Client: The target is a DUF7660 domain-containing protein from Bacillaceae.

Target sequence: MEIESIKSKEELISFIDNLMDDLVTNQTEWENLTLGDYLEAIKGWVEDTNSLPSNPNWTTIAKILMAGKFYE

Starting antibody Fv, numbered sequentially along each chain: VH: EVQLVESGGGVVQPGRSLRLSCAASEFTSSSDGMHWVRQAPGKGLEWVALIVGAEGNKYYADSVKGRFTISRDNSKNTLYLQMNSLRAEDTAVYYCARRGRVNGVWLGVLGVWGQGTTVTVSS VL: EIVMTQSPAFMSATPGDKVNISCKASQDVLDWLNWYQQKPGEAAIFIIQEASSLLPGISPRFSGSGYGTDFTLTINNIESEDAAYYFCLQIMSPQKTFGGGTKVEIK

The predicted pose of the binder on its target:
Amino acid sequence: MEIESIKSKEELISFIDNLMDDLVTNQTEWENLTLGDYLEAIKGWVEDTNSLPSNPNWTTIAKILMAGKFYE
Amino acid sequence: EVQLVESGGGVVQPGRSLRLSCAASEFTSSSDGMHWVRQAPGKGLEWVALIVGAEGNKYYADSVKGRFTISRDNSKNTLYLQMNSLRAEDTAVYYCARRGRVNGVWLGVLGVWGQGTTVTVSS
Amino acid sequence: EIVMTQSPAFMSATPGDKVNISCKASQDVLDWLNWYQQKPGEAAIFIIQEASSLLPGISPRFSGSGYGTDFTLTINNIESEDAAYYFCLQIMSPQKTFGGGTKVEIK
């Protein structure tokens, strides 16, 4: 599950499907289990990271969604 | 600007309890993760515990599960570590850490550290 | 817990050397890997975020690389002020884990 390989709409959809499945089957690895906590984690990562490109792309979206899982 | 100050360290006998505190100069969100990290004399860093999220979800290193409890009081901007059934191997400097803004720069997970408080567990 | 294995545990370097420190994860952590520097008697300092992102204010002599399970911290043109412990940390699991550390001394 390599985020850097997410380069299209179709790959992003597949990534989201995998993330939804992970929430059900691997929930003990999720730090952020409410919508509020998930969104706040995304905000926190966006505040902290220096790796966001000036023109966001499909990989950027996937990484934001992944950060919501466990960024604190 | 976030600054962290630990307190509550001391010398205690094995089997006893001690409660550490970490005062933060500001809280920006109740869901920001706060961590305890320790370092035994002459040893490396060991992550100990995390409290995160609006509900206060708690996670522990295997070495302290069942003996240590992390908690916080958001009204006081204070993190706590309740340490029960202390053992000689718990002897360490204990740091609190979190994300925060220092001199206009955001520092992420374990980006801002306190200076530590020393716990010595000795007969 | 995800085990982070650092090597070497100790090294001695001469000013001007290029130094590489290895960190290996027991399972895939993507690029969710941070590096910290700790000088004696001090709290750790955050130097590299997400495997390769150098933090503001950190000397450009430091760089990080790797993805998945194998990571490297590189110190180019090492200076006496770089004598310290260096630790990797994975942040992808709720149970965060540090590597065992690498002590760097300068001759």

Consultant: All structures and binding outcomes here are computed predictions, with no experiment behind them.

Client: Assess whether H:His35Tyr + L:Met92Ser damages binding.

Consultant: It does; predicted binding suffers badly. H:Tyr35, in CDR-H1, keeps the histidine's hydrogen bond to target Glu72, and L:Ser92, in CDR-L3, still meets target Phe70. Tyrosine may crowd the site, or serine may cover the ring less well than methionine, but I can't separate the two. The starting design remains the baseline.

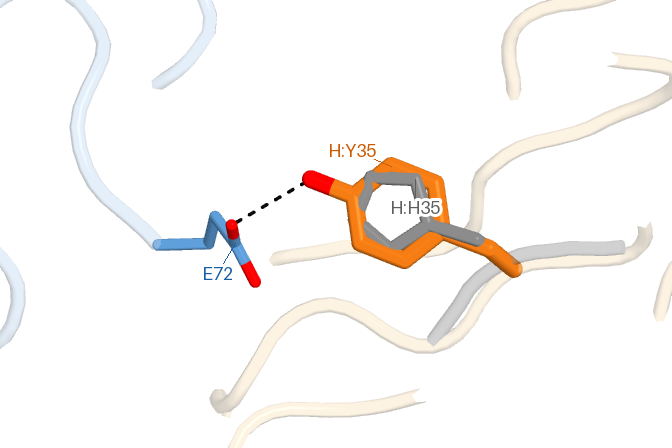
H:His35Tyr beside target Glu72, with the old side chain gray, the new one orange and target residues blue. Here and below, any dashes link polar atoms that lie close in one sampled model; only those that persist from model to model count as bonds in the text.

Client: Does L:Asp31Glu strengthen the binder's hold?

Consultant: No, predicted binding stays roughly where it was. Either acid at this CDR-L1 position forms a salt bridge with target Lys63 while sitting near the like charge of target Glu4, so extra length appears to buy nothing.

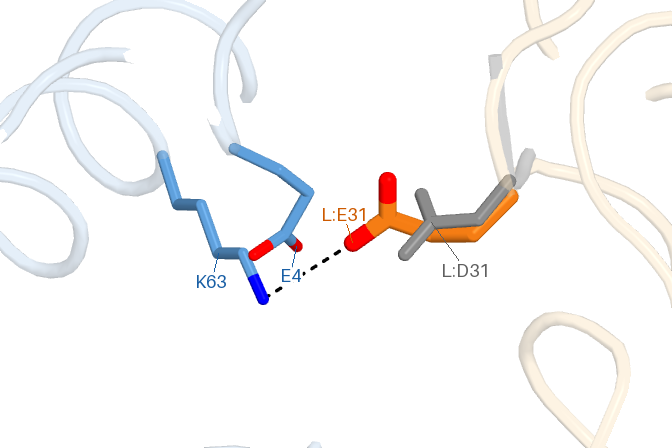
L:Asp31Glu with target Glu4 and Lys63.

Client: Does L:Ser93Ala weaken or strengthen the grip?

Consultant: Neither; the modelled grip is essentially unchanged. Alanine gives up this CDR-L3 serine's hydrogen bond to target Glu29, which suggests the bond is worth little.

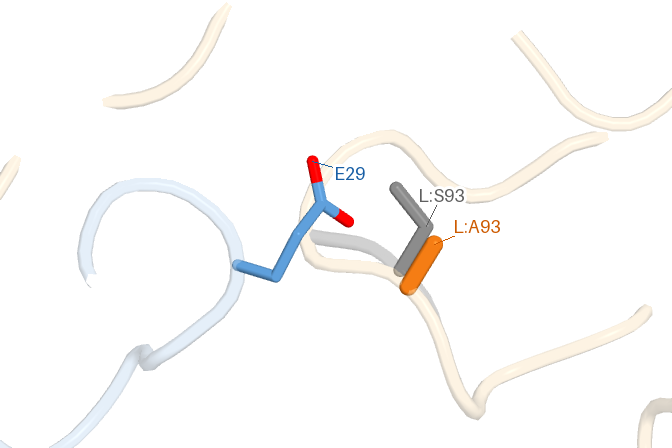
L:Ser93Ala near target Glu29.

Client: Give me a call on L:Trp32Phe + L:Gln49Leu: keep, cut, or indifferent?

Consultant: Keep; predicted binding improves, and this mutant becomes the baseline. In CDR-L1, L:Phe32 lets go of target Ala67 but still rests against Trp45, Lys63 and Phe70. Framework L:Leu49 loses the glutamine's hydrogen bond to the target's Asp48 backbone and only grazes that area. Meanwhile L:Ile91 gains contact with target Tyr71. The smaller ring may let the surfaces settle together, though neither change can be credited alone.

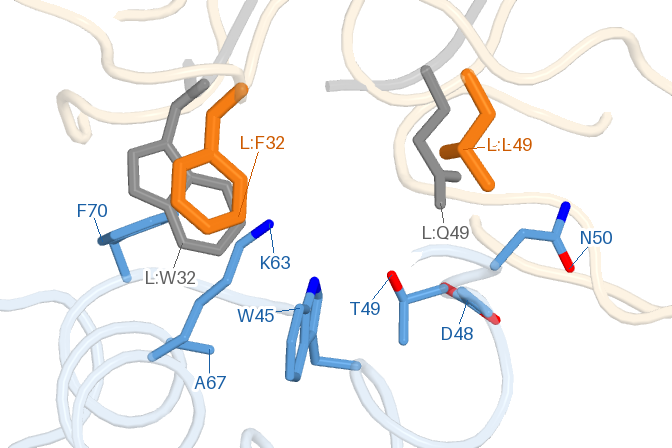
L:Trp32Phe + L:Gln49Leu among target Trp45, Asp48, Thr49, Asn50, Lys63, Ala67 and Phe70.

Client: Is the binder improved by H:Val52Lys?

Consultant: It appears so in the prediction, making this the new baseline. Like valine, the CDR-H2 lysine lies against target Glu72, but it also hydrogen-bonds to target Asn32. Its reach and positive charge plausibly suit this acidic area. Nearby, H:Leu50 switches from target Glu72 to Glu31.

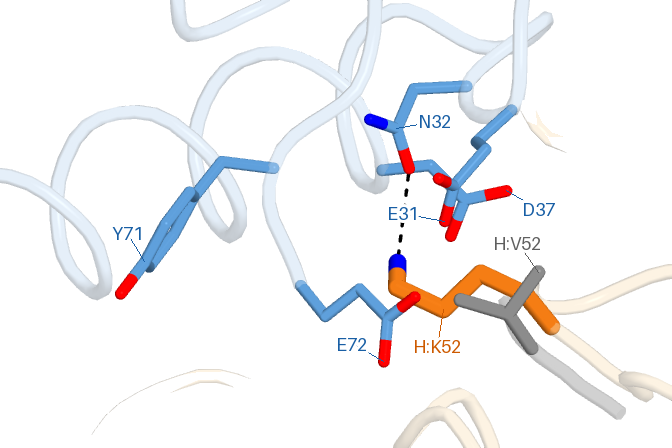
H:Val52Lys with target Glu31, Asn32, Asp37, Tyr71 and Glu72.

Client: Imagine the baseline with H:Leu50Phe + H:Asn57Gly. How would its affinity compare?

Consultant: Its predicted affinity is lower. Both sit in CDR-H2. H:Phe50 touches target Glu72 as well as Glu31, while H:Gly57 gives up the asparagine's faint contacts. L:Lys96 loses its salt bridge to target Glu72, and the H:Ala54 backbone its hydrogen bond to target Asp37. The ring may disturb its neighbours, though glycine could also loosen the loop.

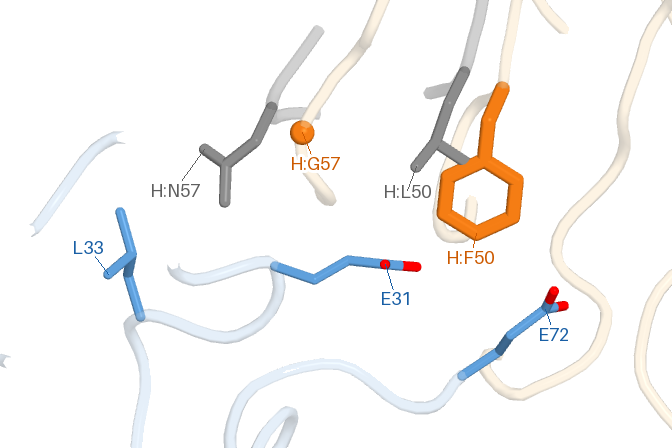
H:Leu50Phe + H:Asn57Gly near target Glu31, Leu33 and Glu72.

Client: Assess whether H:Leu50Phe + L:Ile91Thr damages binding.

Consultant: It does; computed binding drops sharply. H:Phe50 contacts target Glu72 in place of Glu31, and the same L:Lys96 and H:Ala54 bonds disappear, casting suspicion on the phenylalanine. In CDR-L3, the smaller, polar L:Thr91 also loses isoleucine's contact with target Tyr71, which may add to the cost.

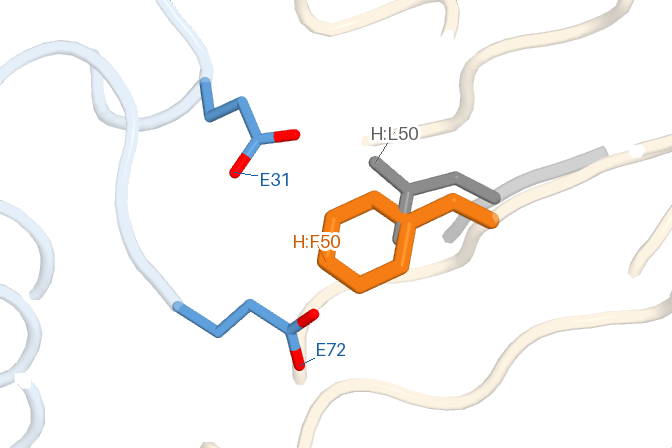
H:Leu50Phe with target Glu31 and Glu72.

Client: Does H:Arg99Trp strengthen the hold?

Consultant: No, predicted binding gets much weaker. This CDR-H3 arginine forms salt bridges with target Glu47 and Asp48 and hydrogen-bonds to the Gly44 backbone. Tryptophan makes no lasting contact with the target. As a lone change, it is good evidence that this acidic helix favors a flexible, positive partner here.

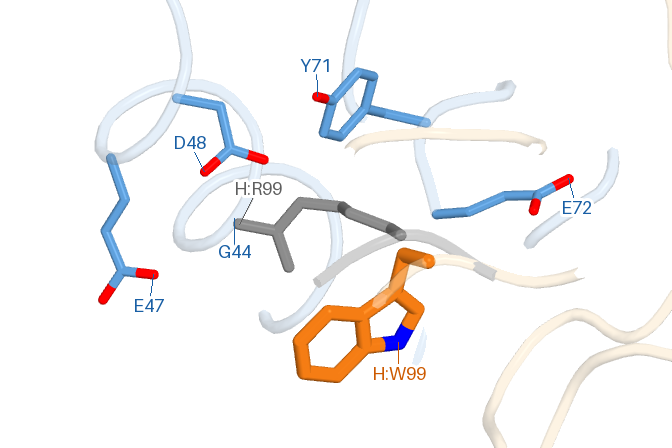
H:Arg99Trp with target Gly44, Glu47, Asp48, Tyr71 and Glu72.

Client: Does H:Ser29Asn weaken or strengthen the grip?

Consultant: Neither, by prediction. The baseline's CDR-H1 serine only brushes target Glu40, and asparagine does the same, so the position seems peripheral.

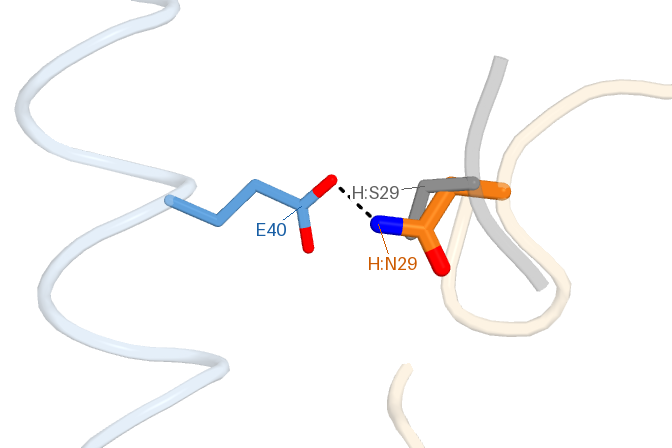
H:Ser29Asn near target Glu40.

Client: What's your call on H:Trp106Arg: keep, cut, or indifferent?

Consultant: Keep; modelled binding improves, and the baseline now carries it. The CDR-H3 tryptophan simply leans on target Glu47. Arginine lies along Gly44, Glu47 and Asp48, forms a salt bridge with Asp48 and hydrogen-bonds to the Glu72 backbone. H:Arg99 loses its bond to target Gly44 but gains a salt bridge to Glu40. Matching the helix's charge is the likely benefit.

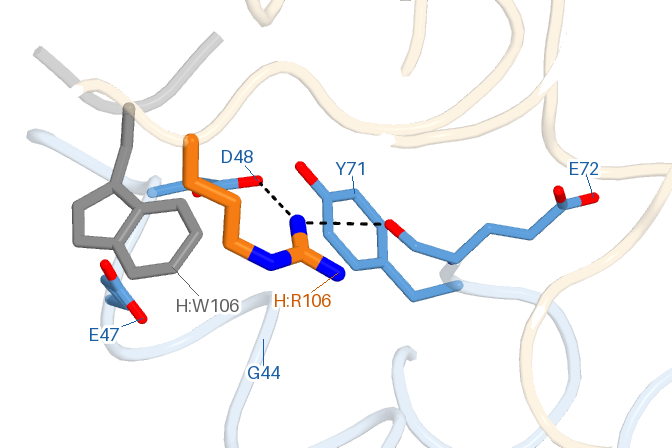
H:Trp106Arg with target Gly44, Glu47, Asp48, Tyr71 and Glu72.

Client: Is the binder improved by L:Leu30Ile?

Consultant: It appears not; predicted binding hardly moves. Both isomers at this CDR-L1 position nestle against target Ile3 and Met66, a hydrophobic patch that seems to accept either shape.

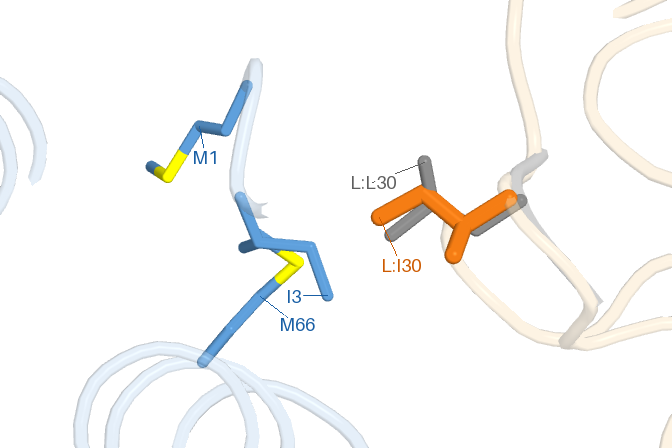
L:Leu30Ile beside target Met1, Ile3 and Met66.

Client: Suppose the only change from the baseline is L:Pro94Lys. How does affinity compare?

Consultant: Predicted affinity is lower. The CDR-L3 proline fits against target Glu29, Trp30 and Glu31. Lysine hydrogen-bonds to the target's Thr28 backbone but loses Trp30 and forms no salt bridge with either glutamate. Proline's shape and rigidity probably matter more here than added charge.

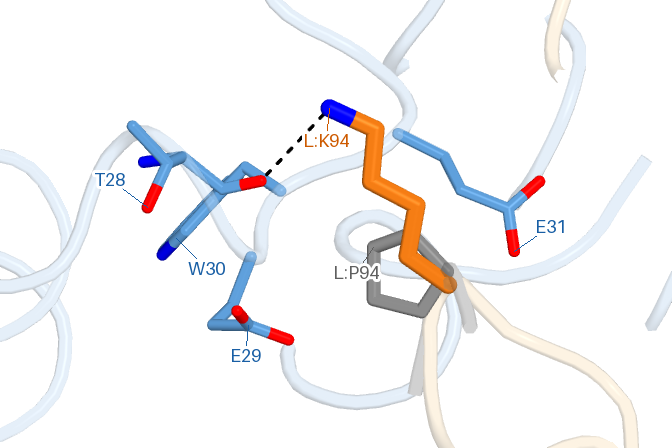
L:Pro94Lys along target Thr28, Glu29, Trp30 and Glu31.

Client: Assess whether H:Ser31Asn damages binding.

Consultant: It doesn't; predicted binding is stable. The CDR-H1 serine hydrogen-bonds to target Asp37 and Glu40, whereas asparagine merely rests against Glu40. Those bonds look dispensable, perhaps because water can replace them.

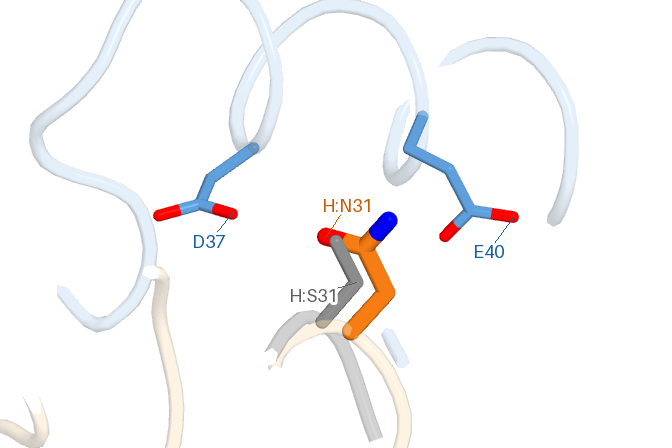
H:Ser31Asn with target Asp37 and Glu40.

Client: Does H:Leu50His + H:Asn57Arg strengthen the hold?

Consultant: No, computed binding is far weaker. H:Arg57 only skims target Glu31 and Leu33, so its charge finds no salt bridge. H:His50 trades leucine's packing against target Glu31 for a hydrogen bond. Farther off, H:Arg101 loses its salt bridge to target Glu47 and H:Arg106 its contact with Gly44. That suggests a wider disturbance, which either change could cause.

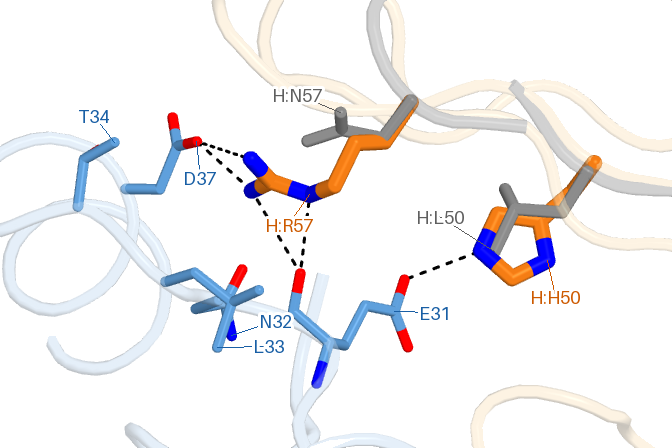
H:Leu50His + H:Asn57Arg, with the old binder laid onto the new pose, near target Glu31, Asn32, Leu33, Thr34 and Asp37.

Client: Does L:Lys96Arg weaken or strengthen the grip?

Consultant: Neither; the predicted grip is about the same. Arginine preserves this CDR-L3 position's salt bridges to target Glu31 and Glu72, and adds a hydrogen bond to the Phe70 backbone. Either positive residue seems to serve. The H:Ala54 bond to target Asp37 goes here too, so its loss need not be costly.

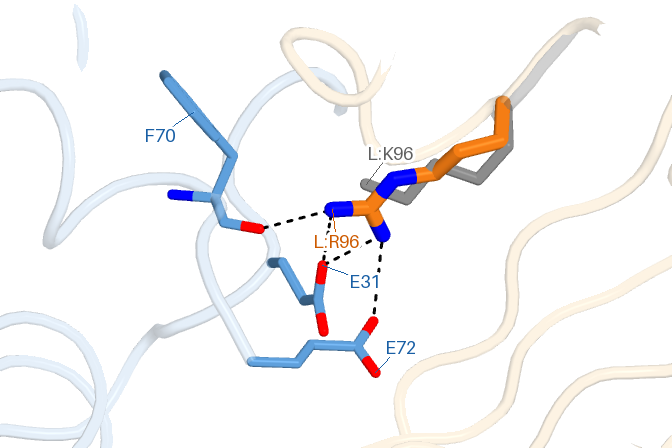
L:Lys96Arg with target Glu31, Phe70 and Glu72.

Client: Keep, cut, or indifferent on H:Ser31Asp?

Consultant: Indifferent; predicted binding is flat. Aspartate drops serine's hydrogen bonds and puts a negative charge near target Asp37 and Glu40. The contacts don't explain why that goes unpunished, but together with the asparagine mutant it suggests a tolerant position.

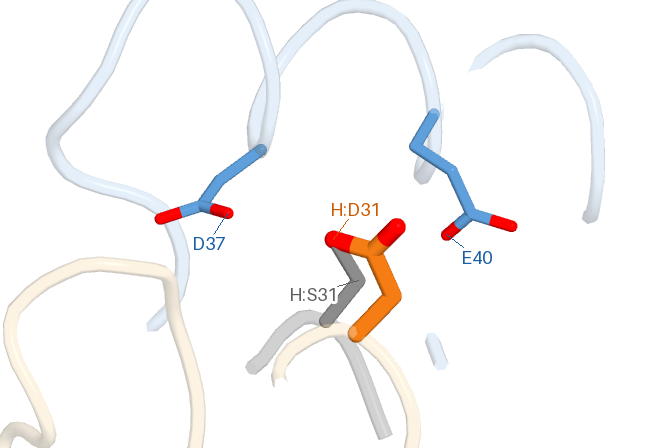
H:Ser31Asp beside target Asp37 and Glu40.

Client: Is the binder improved by H:Leu50Tyr + L:Ser93Tyr?

Consultant: It appears not; predicted binding worsens greatly. H:Tyr50 presses against target Glu31 and Glu72, while neighbouring H:Lys52 loses its contact with Glu31. L:Tyr93 swaps a hydrogen bond to target Glu29 for packing. Alanine shows that bond is expendable, though tyrosine's bulk could still hurt. Every mutant so far with a ring replacing H:Leu50 fares worse, which hints at limited room, but each carries another change.

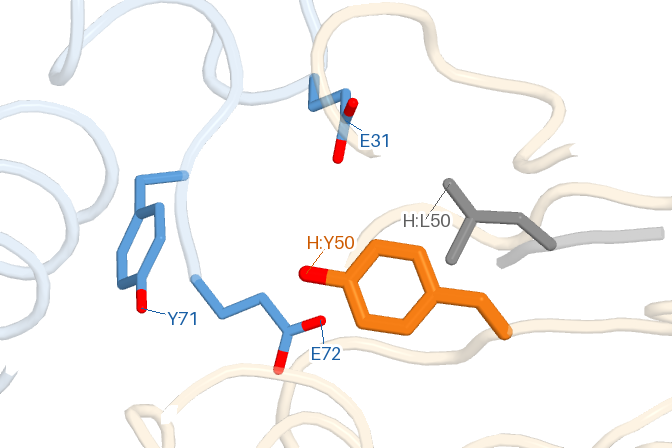
H:Leu50Tyr with target Glu31, Tyr71 and Glu72.

Client: Imagine the baseline with only H:Val109Pro. How would its affinity compare?

Consultant: Predicted affinity is comparable. Proline keeps this CDR-H3 valine's contact with target Glu72 and also touches Tyr71. Either compact nonpolar residue seems adequate, so the baseline stands.

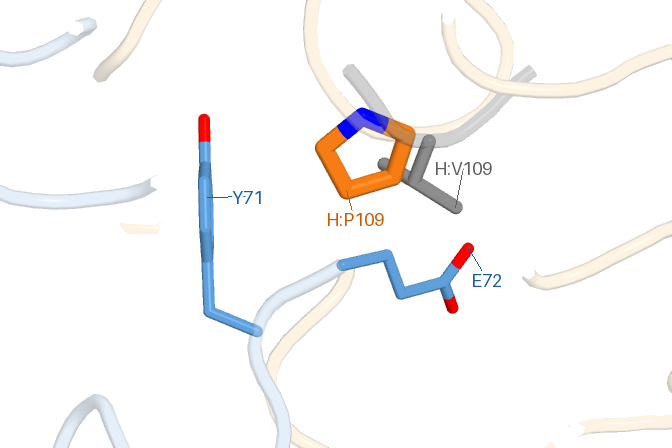
H:Val109Pro against target Tyr71 and Glu72.

Client: Which design is best overall?

Consultant: The one carrying H:Val52Lys + H:Trp106Arg + L:Trp32Phe + L:Gln49Leu. It is predicted to bind far better than the start, with a confidently modelled interface.

Its sequence: VH: EVQLVESGGGVVQPGRSLRLSCAASEFTSSSDGMHWVRQAPGKGLEWVALIKGAEGNKYYADSVKGRFTISRDNSKNTLYLQMNSLRAEDTAVYYCARRGRVNGVRLGVLGVWGQGTTVTVSS VL: EIVMTQSPAFMSATPGDKVNISCKASQDVLDFLNWYQQKPGEAAIFIILEASSLLPGISPRFSGSGYGTDFTLTINNIESEDAAYYFCLQIMSPQKTFGGGTKVEIK

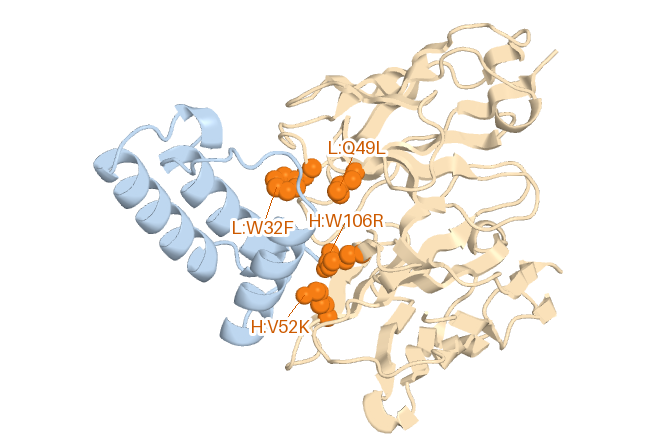
The final complex, with the target pale blue, the binder pale orange and side chains that differ from the start as orange spheres.

Client: What does this target want from a binder?

Consultant: The predictions favor long, positive side chains placed where they reach its acidic surface. H:Arg99, H:Arg101 and H:Arg106 pair with target Glu40, Glu47 and Asp48, respectively. Around target Glu31, Asn32 and Glu72, they favor lysine at H:52 and lysine or arginine at L:96. Charge alone isn't enough, as the mutants with lysine at L:94 and arginine at H:57 suggest.

The light chain supplies much of the nonpolar fit: L:Phe32 against target Trp45 and Phe70, L:Ile91 against Tyr71, L:Met92 against Phe70, L:Pro94 against Trp30, and leucine or isoleucine at L:30 against Ile3 and Met66. L:Phe32 is supported only together with L:Leu49. Either acid at L:31 pairs with target Lys63, while H:29, H:31, H:109 and L:93 tolerate the modest swaps tried.

The predictions most clearly disfavor tryptophan at H:99 and lysine at L:94. On evidence from paired changes only, they also argue against rings at H:50, tyrosine at H:35 or L:93, and small polar residues at L:91 or L:92.